# Mutating a minibinder against a sulfate permease

The starting design is a 92-residue helical minibinder. Its target is a sulfate permease-related transporter (MFS superfamily) from Gynuella sunshinyii, possibly just one domain of it.

Target sequence: MGNTFNVPCPEMMGINNVDEIKNLLTEAIDSHSDIALQLASVNKIDTTAVQLLIALKQKLESQNNRLILSEPSEQVLKVVKLLGVNTLLGLVD

Starting binder: SLDLWEKFDLKGLEEAEEIVSDVDDDVDKVIDKLEEQAKELEKAGVFPEPVKRFKEKIKEAKGMPKEEKREAKKFLVGFLGLLIMLLRMAQQ

A model of the two together, with the target as the first chain:
């Protein structure tokens, strides 16, 4: 029954590598499964990357799949909380 | 349906940059324009927590020295882009 596609995320996620992030997430979306983003190594994240995560979540929900933000680093948690989108992304304090 | 990423072109960020484009060379005027946008977003009543954070960050930026204000402006324009994207999602 349902498989999960795991994505190891790069240490930096933002406007300077948005095409790399899009390519990585496109492969995951094409799996047509739940997607787990491995976020433990992410040291820097900006508003562009957060937009991509929210877009990914919306796309997956339209496919009846889940976005799982796995082991979010302190930096990821700080930025999504600063932007007020932690709950929308399925993250708690 | 079609690949979301083929259609994703940062429309929210592009709109945010367009909104401030006529004052982009004056960081204080950009921040004032962003504050006007925050008031409009608050009236819409969608996603109140991100809008609250946006307002808080604008207030913080207004008190910064000019160089810090320029870095805050870059962040805030990106934040406005995110809010525009959220608003579009709520309207679908």
């Amino acid at each position: 029954m349902g498989n999960t596609f795991n994505v190891p995320c790069p240490e930096m996620m933002g406007i300077n590598n948005v095409d790399e992030i899009k390519n990585l997430l496109t492969e995951a979306i094409d799996s047509h499964s739940d997607i787990a983003l491995q976020l433990a190594s992410v040291n820097k994240i900006d508003t562009t990357a957060v937009q991509l995560l929210i877009a990914l979540k919306q796309k997956l929900e339209s496919q009846n799949n889940r976005l799982i933000l796995s082991e979010p680093s302190e930096q990821v948690l700080k930025v999504v909380k600063l932007l007020g989108v932690n709950t929308l992304l399925g993250l708690v304090d | 349906s079609l690949d979301l990423w083929e259609k994703f072109d940062l429309k929210g960020l592009e709109e945010a940059e367009e909104i401030v484009s006529d004052v982009d060379d004056d960081v204080d005027k950009v921040i004032d324009k962003l504050e006007e946008q925050a008031k409009e977003l608050e009236k819409a009543g969608v996603f109140p927590e991100p809008v609250k954070r946006f307002k808080e960050k604008i207030k913080e930026a207004k008190g910064m020295p000019k160089e810090e204000k320029r870095e805050a402006k870059k962040f805030l324009v990106g934040f406005l882009g995110l809010l525009i994207m959220l608003l579009r999602m709520a309207q679908q």

The structures and binding changes described here are all computed, and none is measured.

Binder helix 1 lays L4, W5 and F8 against a target patch that includes K22, L52 and A55. Binder helix 3 brings E49, P50 and R53 to target residues 82 to 85. Binder helix 4 runs F75, F79, L82, M85, L86 and M89 along target T47, Q51, I54, Q58, L82 and L83. A script picks the mutations, and each candidate is compared with the baseline, the best design so far.

1. Is the L82F, M85R candidate a better binder than the baseline? Prediction: no, a far poorer one. Binder L82 touches target Q51 and L83, and phenylalanine adds T47, V50, I54 and V85. R85 hydrogen-bonds to target Q51 but gives up methionine's contact with I54. The ring may crowd the interface, or the charge may sit badly beside a hydrophobic patch.

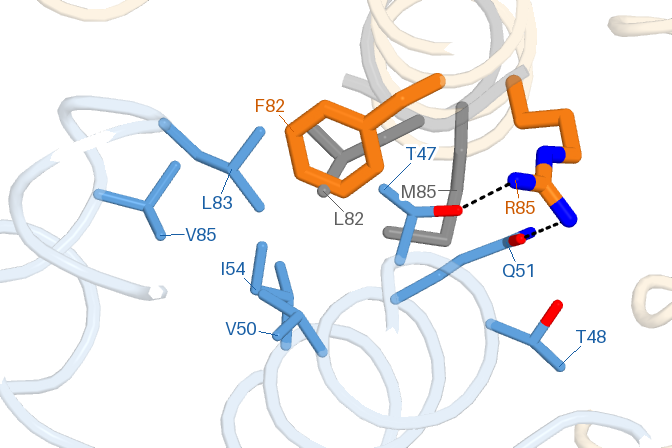
L82F and M85R near target Q51, I54 and L83, with old side chains gray, new ones orange and target residues blue. Throughout, dashed lines are the polar contacts of just the one model drawn; the text counts only contacts that most of the models share.

2. Would the binder bind better or worse after L2W and R53E? Prediction: worse. Binder L2 only grazes target K59, whereas tryptophan rests against both K59 and I29. E53 keeps arginine's contacts with target L82 and L83. The contacts don't explain the loss, though a negative charge near the carbonyls at the end of a target helix could be unfavorable.

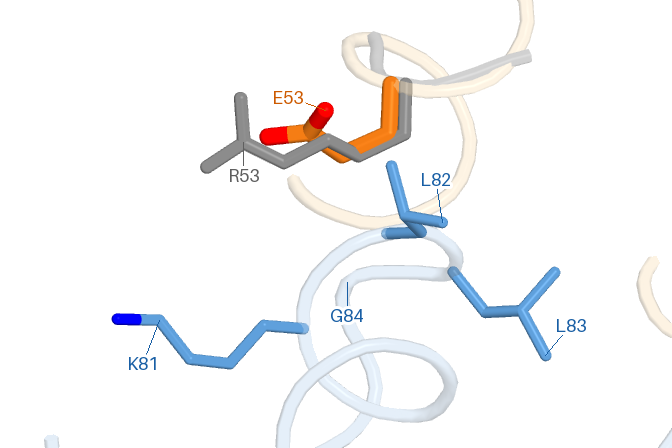
R53E beside target K81, L82, L83 and G84.

3. In what direction, if any, would E49Y and R53Y move binding? Prediction: sharply downward. In the baseline, binder E49 meets target G84, and R53 lies against target L82 and L83. The mutant cannot be placed reliably on the target, so its contacts are unknown. Two aromatic rings may be too much bulk here.

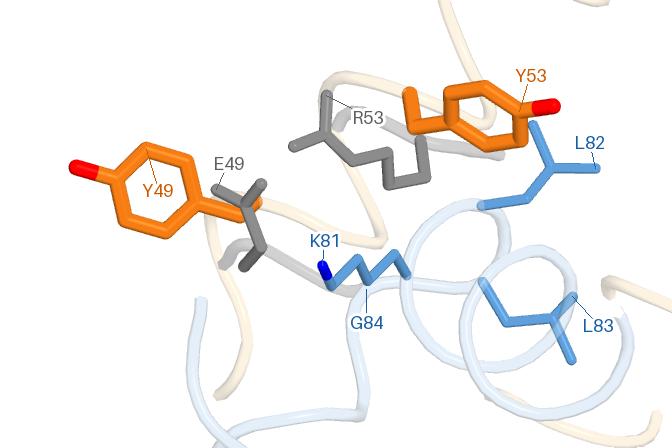
R53Y and E49Y with target K81, L82, L83 and G84.

4. True or false: F75Y with F79L strengthens binding. Prediction: false; binding gets much weaker. Binder F75 covers target T47, L82 and L83, but tyrosine keeps only L83. Leucine at 79 hardly reaches target L83, which phenylalanine contacts, and binder R53 loses target L82. Together, the added hydroxyl and shorter side chain seem to uncover a hydrophobic patch.

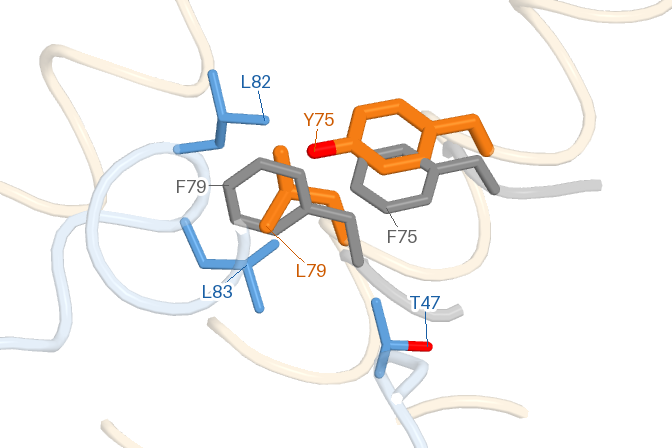
F75Y and F79L near target T47, L82 and L83.

5. Is the L10R, L82F candidate likely to gain or lose affinity? Prediction: likely to lose a great deal. Binder L10 just brushes target T48, and arginine finds no lasting partner. F82 again spreads to target V50, I54 and V85, while binder F75 loses target L83 and binder M85 loses I54. Both F82 candidates fare badly, suggesting that the ring displaces its neighbors, though it is never tested alone.

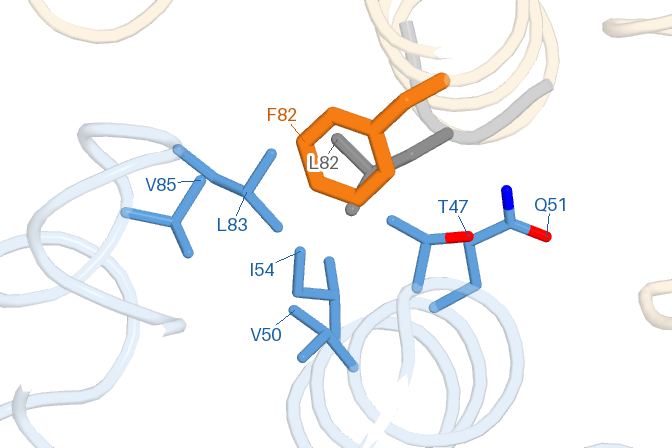
L82F among target V50, Q51, I54, L83 and V85.

6. Do E49S and M89N make a better binder than the baseline? Prediction: no, a poorer one. Binder position 49 trades packing against target G84 for a hydrogen bond to its backbone. N89 hydrogen-bonds to target Q58, replacing methionine's packing against I54 and Q58. Such bonds compete with water and may not repay the lost hydrophobic contact.

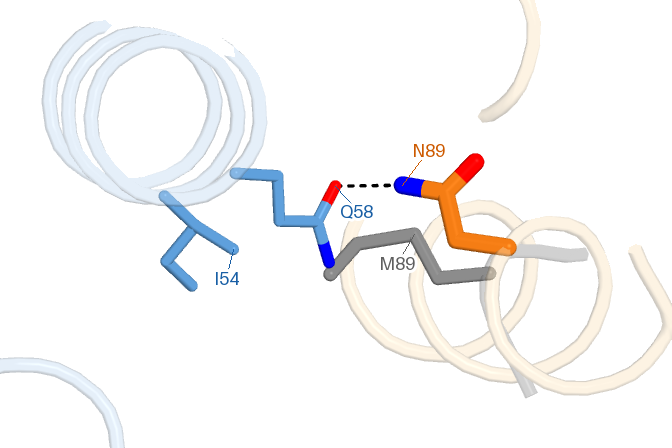
M89N beside target I54 and Q58.

7. Would binding be better or worse after D9V and G81A? Prediction: better. Binder D9 has no stable contact, whereas valine nestles against target Q51 and L52. Binder G81 scarcely meets Q51, but A81 makes a backbone hydrogen bond to it, and binder L82 gains target I54. Valine plausibly suits the leucine surface better than a charge does, and alanine may steady helix 4. Both mutations enter the baseline.

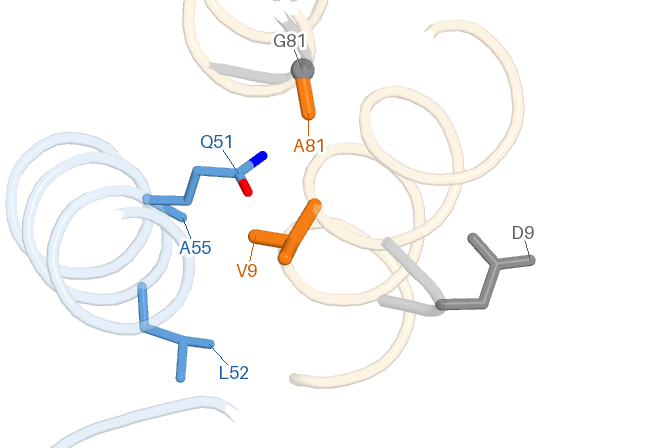
D9V and G81A near target Q51, L52 and A55, with the old binder overlaid on the new pose.

8. Which way, if any, would V9I and P50R move binding? Prediction: steeply downward. Binder I9 keeps valine's contacts with target Q51 and L52. Like proline, R50 touches target V85, and it hydrogen-bonds to the G84 backbone. Binder E49, however, loses G84, and R53 swaps its packing on target L82 and L83 for a bond to the K81 backbone. The long arginine may disturb this corner.

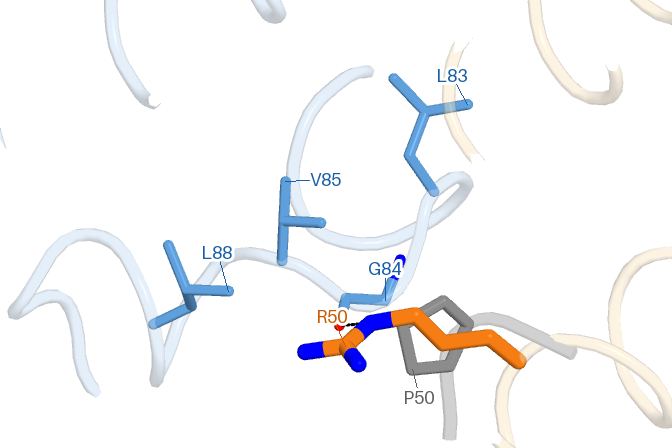
P50R beside target L83, G84, V85 and L88.

9. True or false: V9F with M85I strengthens binding. Prediction: false; binding weakens greatly. Binder F9 keeps target Q51 but loses L52, and I85 keeps Q51 but loses I54. The backbone bond from binder A81 to Q51 also disappears. Both replacements are hydrophobic, so shape is the likely problem.

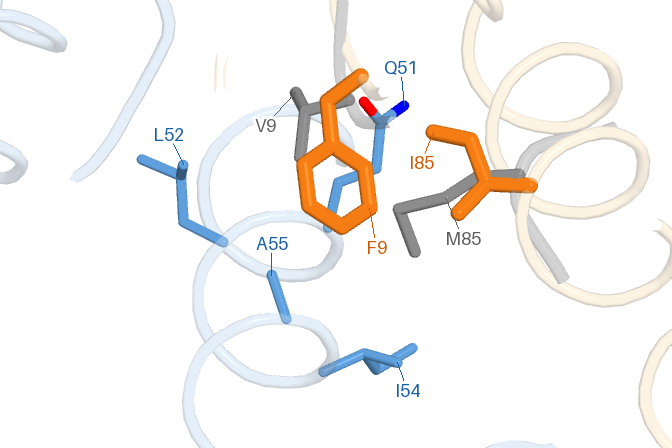
V9F and M85I around target Q51, L52, I54 and A55.

10. Is the F47I, R53H candidate likely to gain or lose affinity? Prediction: likely neither; affinity probably holds. Isoleucine at binder position 47 drops phenylalanine's contact with target L88. H53 keeps arginine's hold on target L82 and L83, adding G84 and a hydrogen bond to the K81 backbone, while binder P50 loses G84 and V85. Gains and losses may cancel, and the baseline stays.

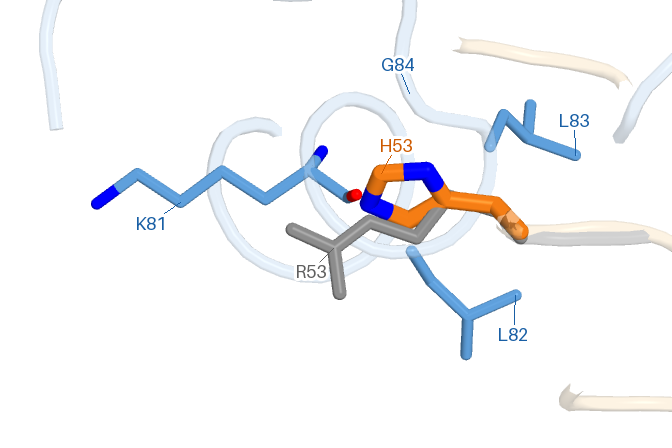
R53H beside target K81, L82, L83 and G84.

11. Does the L4I, L13I candidate improve on the baseline? Prediction: yes, it is the better binder. In this baseline, binder L4 has no consistent contact, but I4 sits against target A55, L56 and K59. Position 13 only skims target T48 and Q51 either way. Binder L2 gains target K22, D3 forms a salt bridge with K59, and V9 makes a backbone hydrogen bond to Q51. Helix 1 seems better seated, and both mutations carry forward.

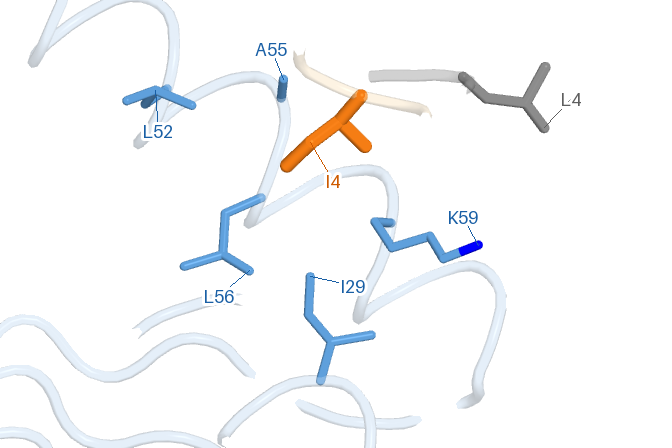
L4I among target L52, A55, L56 and K59.

12. Would the binder do better or worse with F75T and L86F? Prediction: much worse. Threonine at binder position 75 only grazes target T47 and abandons L82 and L83. F86 adds target V85 to leucine's contacts with I54 and L88. Binder D3 loses its salt bridge, and I4 loses target L56 and K59. As in candidate 4, uncovering the patch beneath F75 is a plausible cost.

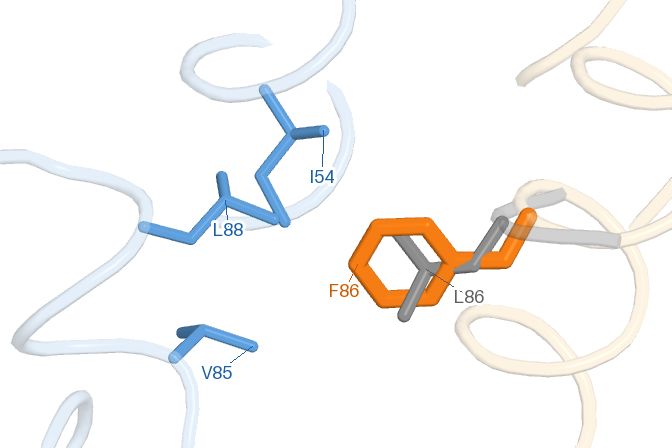
L86F beside target I54, V85 and L88.

13. In what direction, if any, would V9L and L82V shift binding? Prediction: downward. Binder L9 preserves valine's contacts, but V82 keeps only target Q51, losing V50 and I54. Binder E6 gains a salt bridge with target K22, while D3 loses its own and I4 slips off A55 and L56. Valine may be too short at 82, where phenylalanine seems too large.

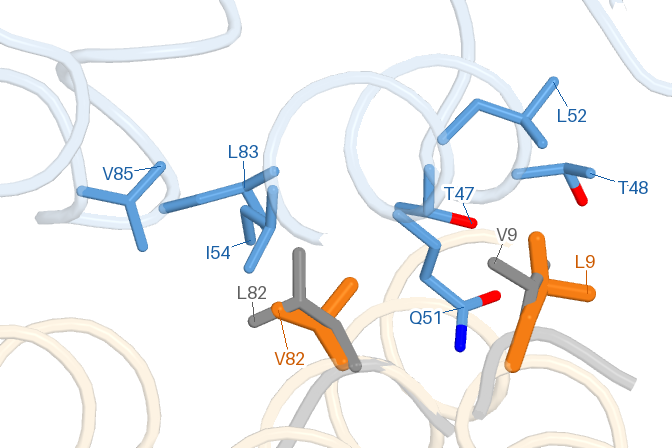
V9L and L82V near target Q51, L52, I54 and L83.

14. True or false: E49D with P50N strengthens binding. Prediction: false; binding is essentially unchanged. The shorter binder D49 hardly reaches target G84. N50 replaces proline's packing against G84 and V85 with hydrogen bonds to the target backbone at L83 and G84, and binder R53 shifts from L83 to G84. This edge appears to accept a compact polar residue, but the baseline stays.

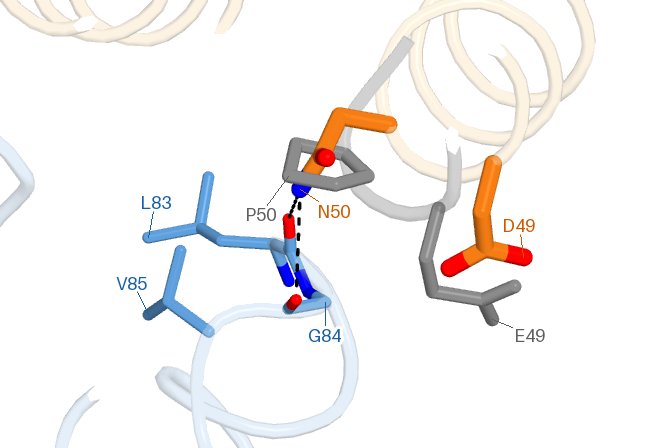
P50N and E49D beside target L83, G84 and V85.

15. Should V9W with F79Y gain or lose affinity? Prediction: it is likely to lose heavily. Binder W9 keeps valine's contacts, reaches target V18 and T48, and hydrogen-bonds to the T48 backbone. Y79 still rests on target L83 and adds a bond to its backbone. Yet binder L2 loses target K22, D3 loses K59 and I4 loses L56, while W5 picks up L25, T26 and I29. Tryptophan's bulk may push helix 1 out of position.

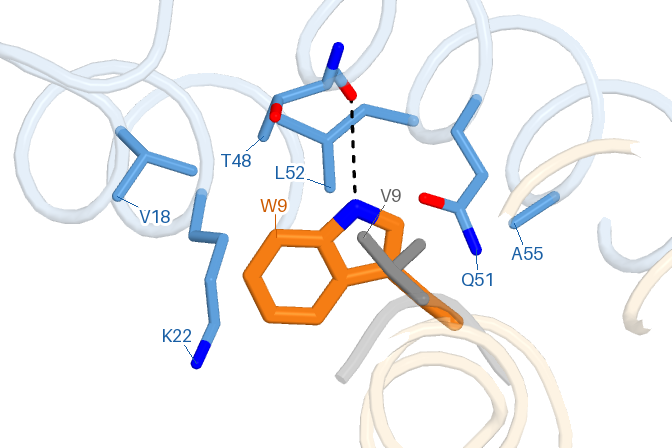
V9W among target V18, T48, Q51 and L52.

16. Is the D3Y, A81S candidate a better binder than the baseline? Prediction: no, they are on par. Binder Y3 gives up the salt bridge with target K59 and finds no regular partner. S81 hydrogen-bonds to target Q51, which alanine only brushes in this baseline. The changes may offset each other, or both may matter little. The baseline stays.

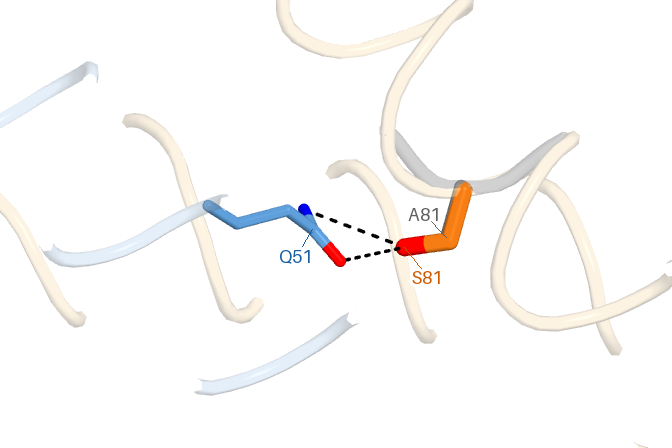
A81S beside target Q51.

The best design overall is candidate 11, which carries L4I, D9V, L13I and G81A and is predicted to bind far better than the start, with a confidently modelled interface.

Final binder: SLDIWEKFVLKGIEEAEEIVSDVDDDVDKVIDKLEEQAKELEKAGVFPEPVKRFKEKIKEAKGMPKEEKREAKKFLVGFLALLIMLLRMAQQ

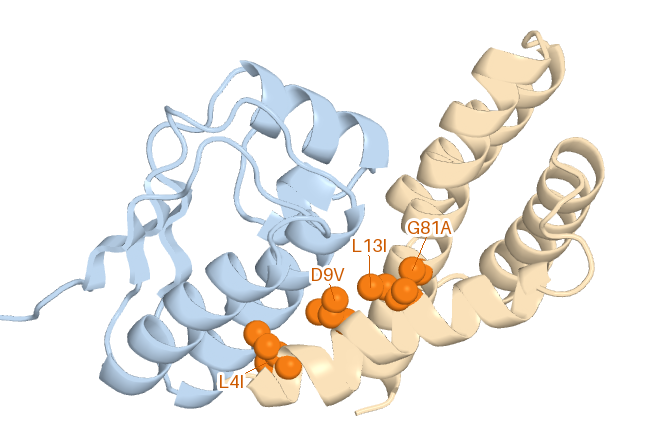
The final complex, with the target pale blue, the binder pale orange and side chains that differ from the start shown as orange spheres.

What does this target want? Every mutation comes in a pair, so preferences at single positions are inferences. On binder helix 1, the predictions favor isoleucine at 4 against target A55, L56 and K59, and a small hydrophobic valine at 9 against Q51 and L52, with W5 alongside. Every candidate with something larger than valine at 9 ranks lower.

On binder helix 4, they favor phenylalanines at 75 and 79 over target L83, a small residue at 81, and mid-sized hydrophobic side chains around target I54: leucines at 82 and 86, and methionines at 85 and 89. Helix 3 is more forgiving, accepting histidine at 53, or aspartate and asparagine at 49 and 50, with no predicted gain.

The predictions argue against aromatic rings at binder positions 9 and 82, arginine at 50, paired tyrosines at 49 and 53, and trading helix 4's hydrophobic contacts for polar ones. An added contact or hydrogen bond seems to offer little when it unseats the residues nearby.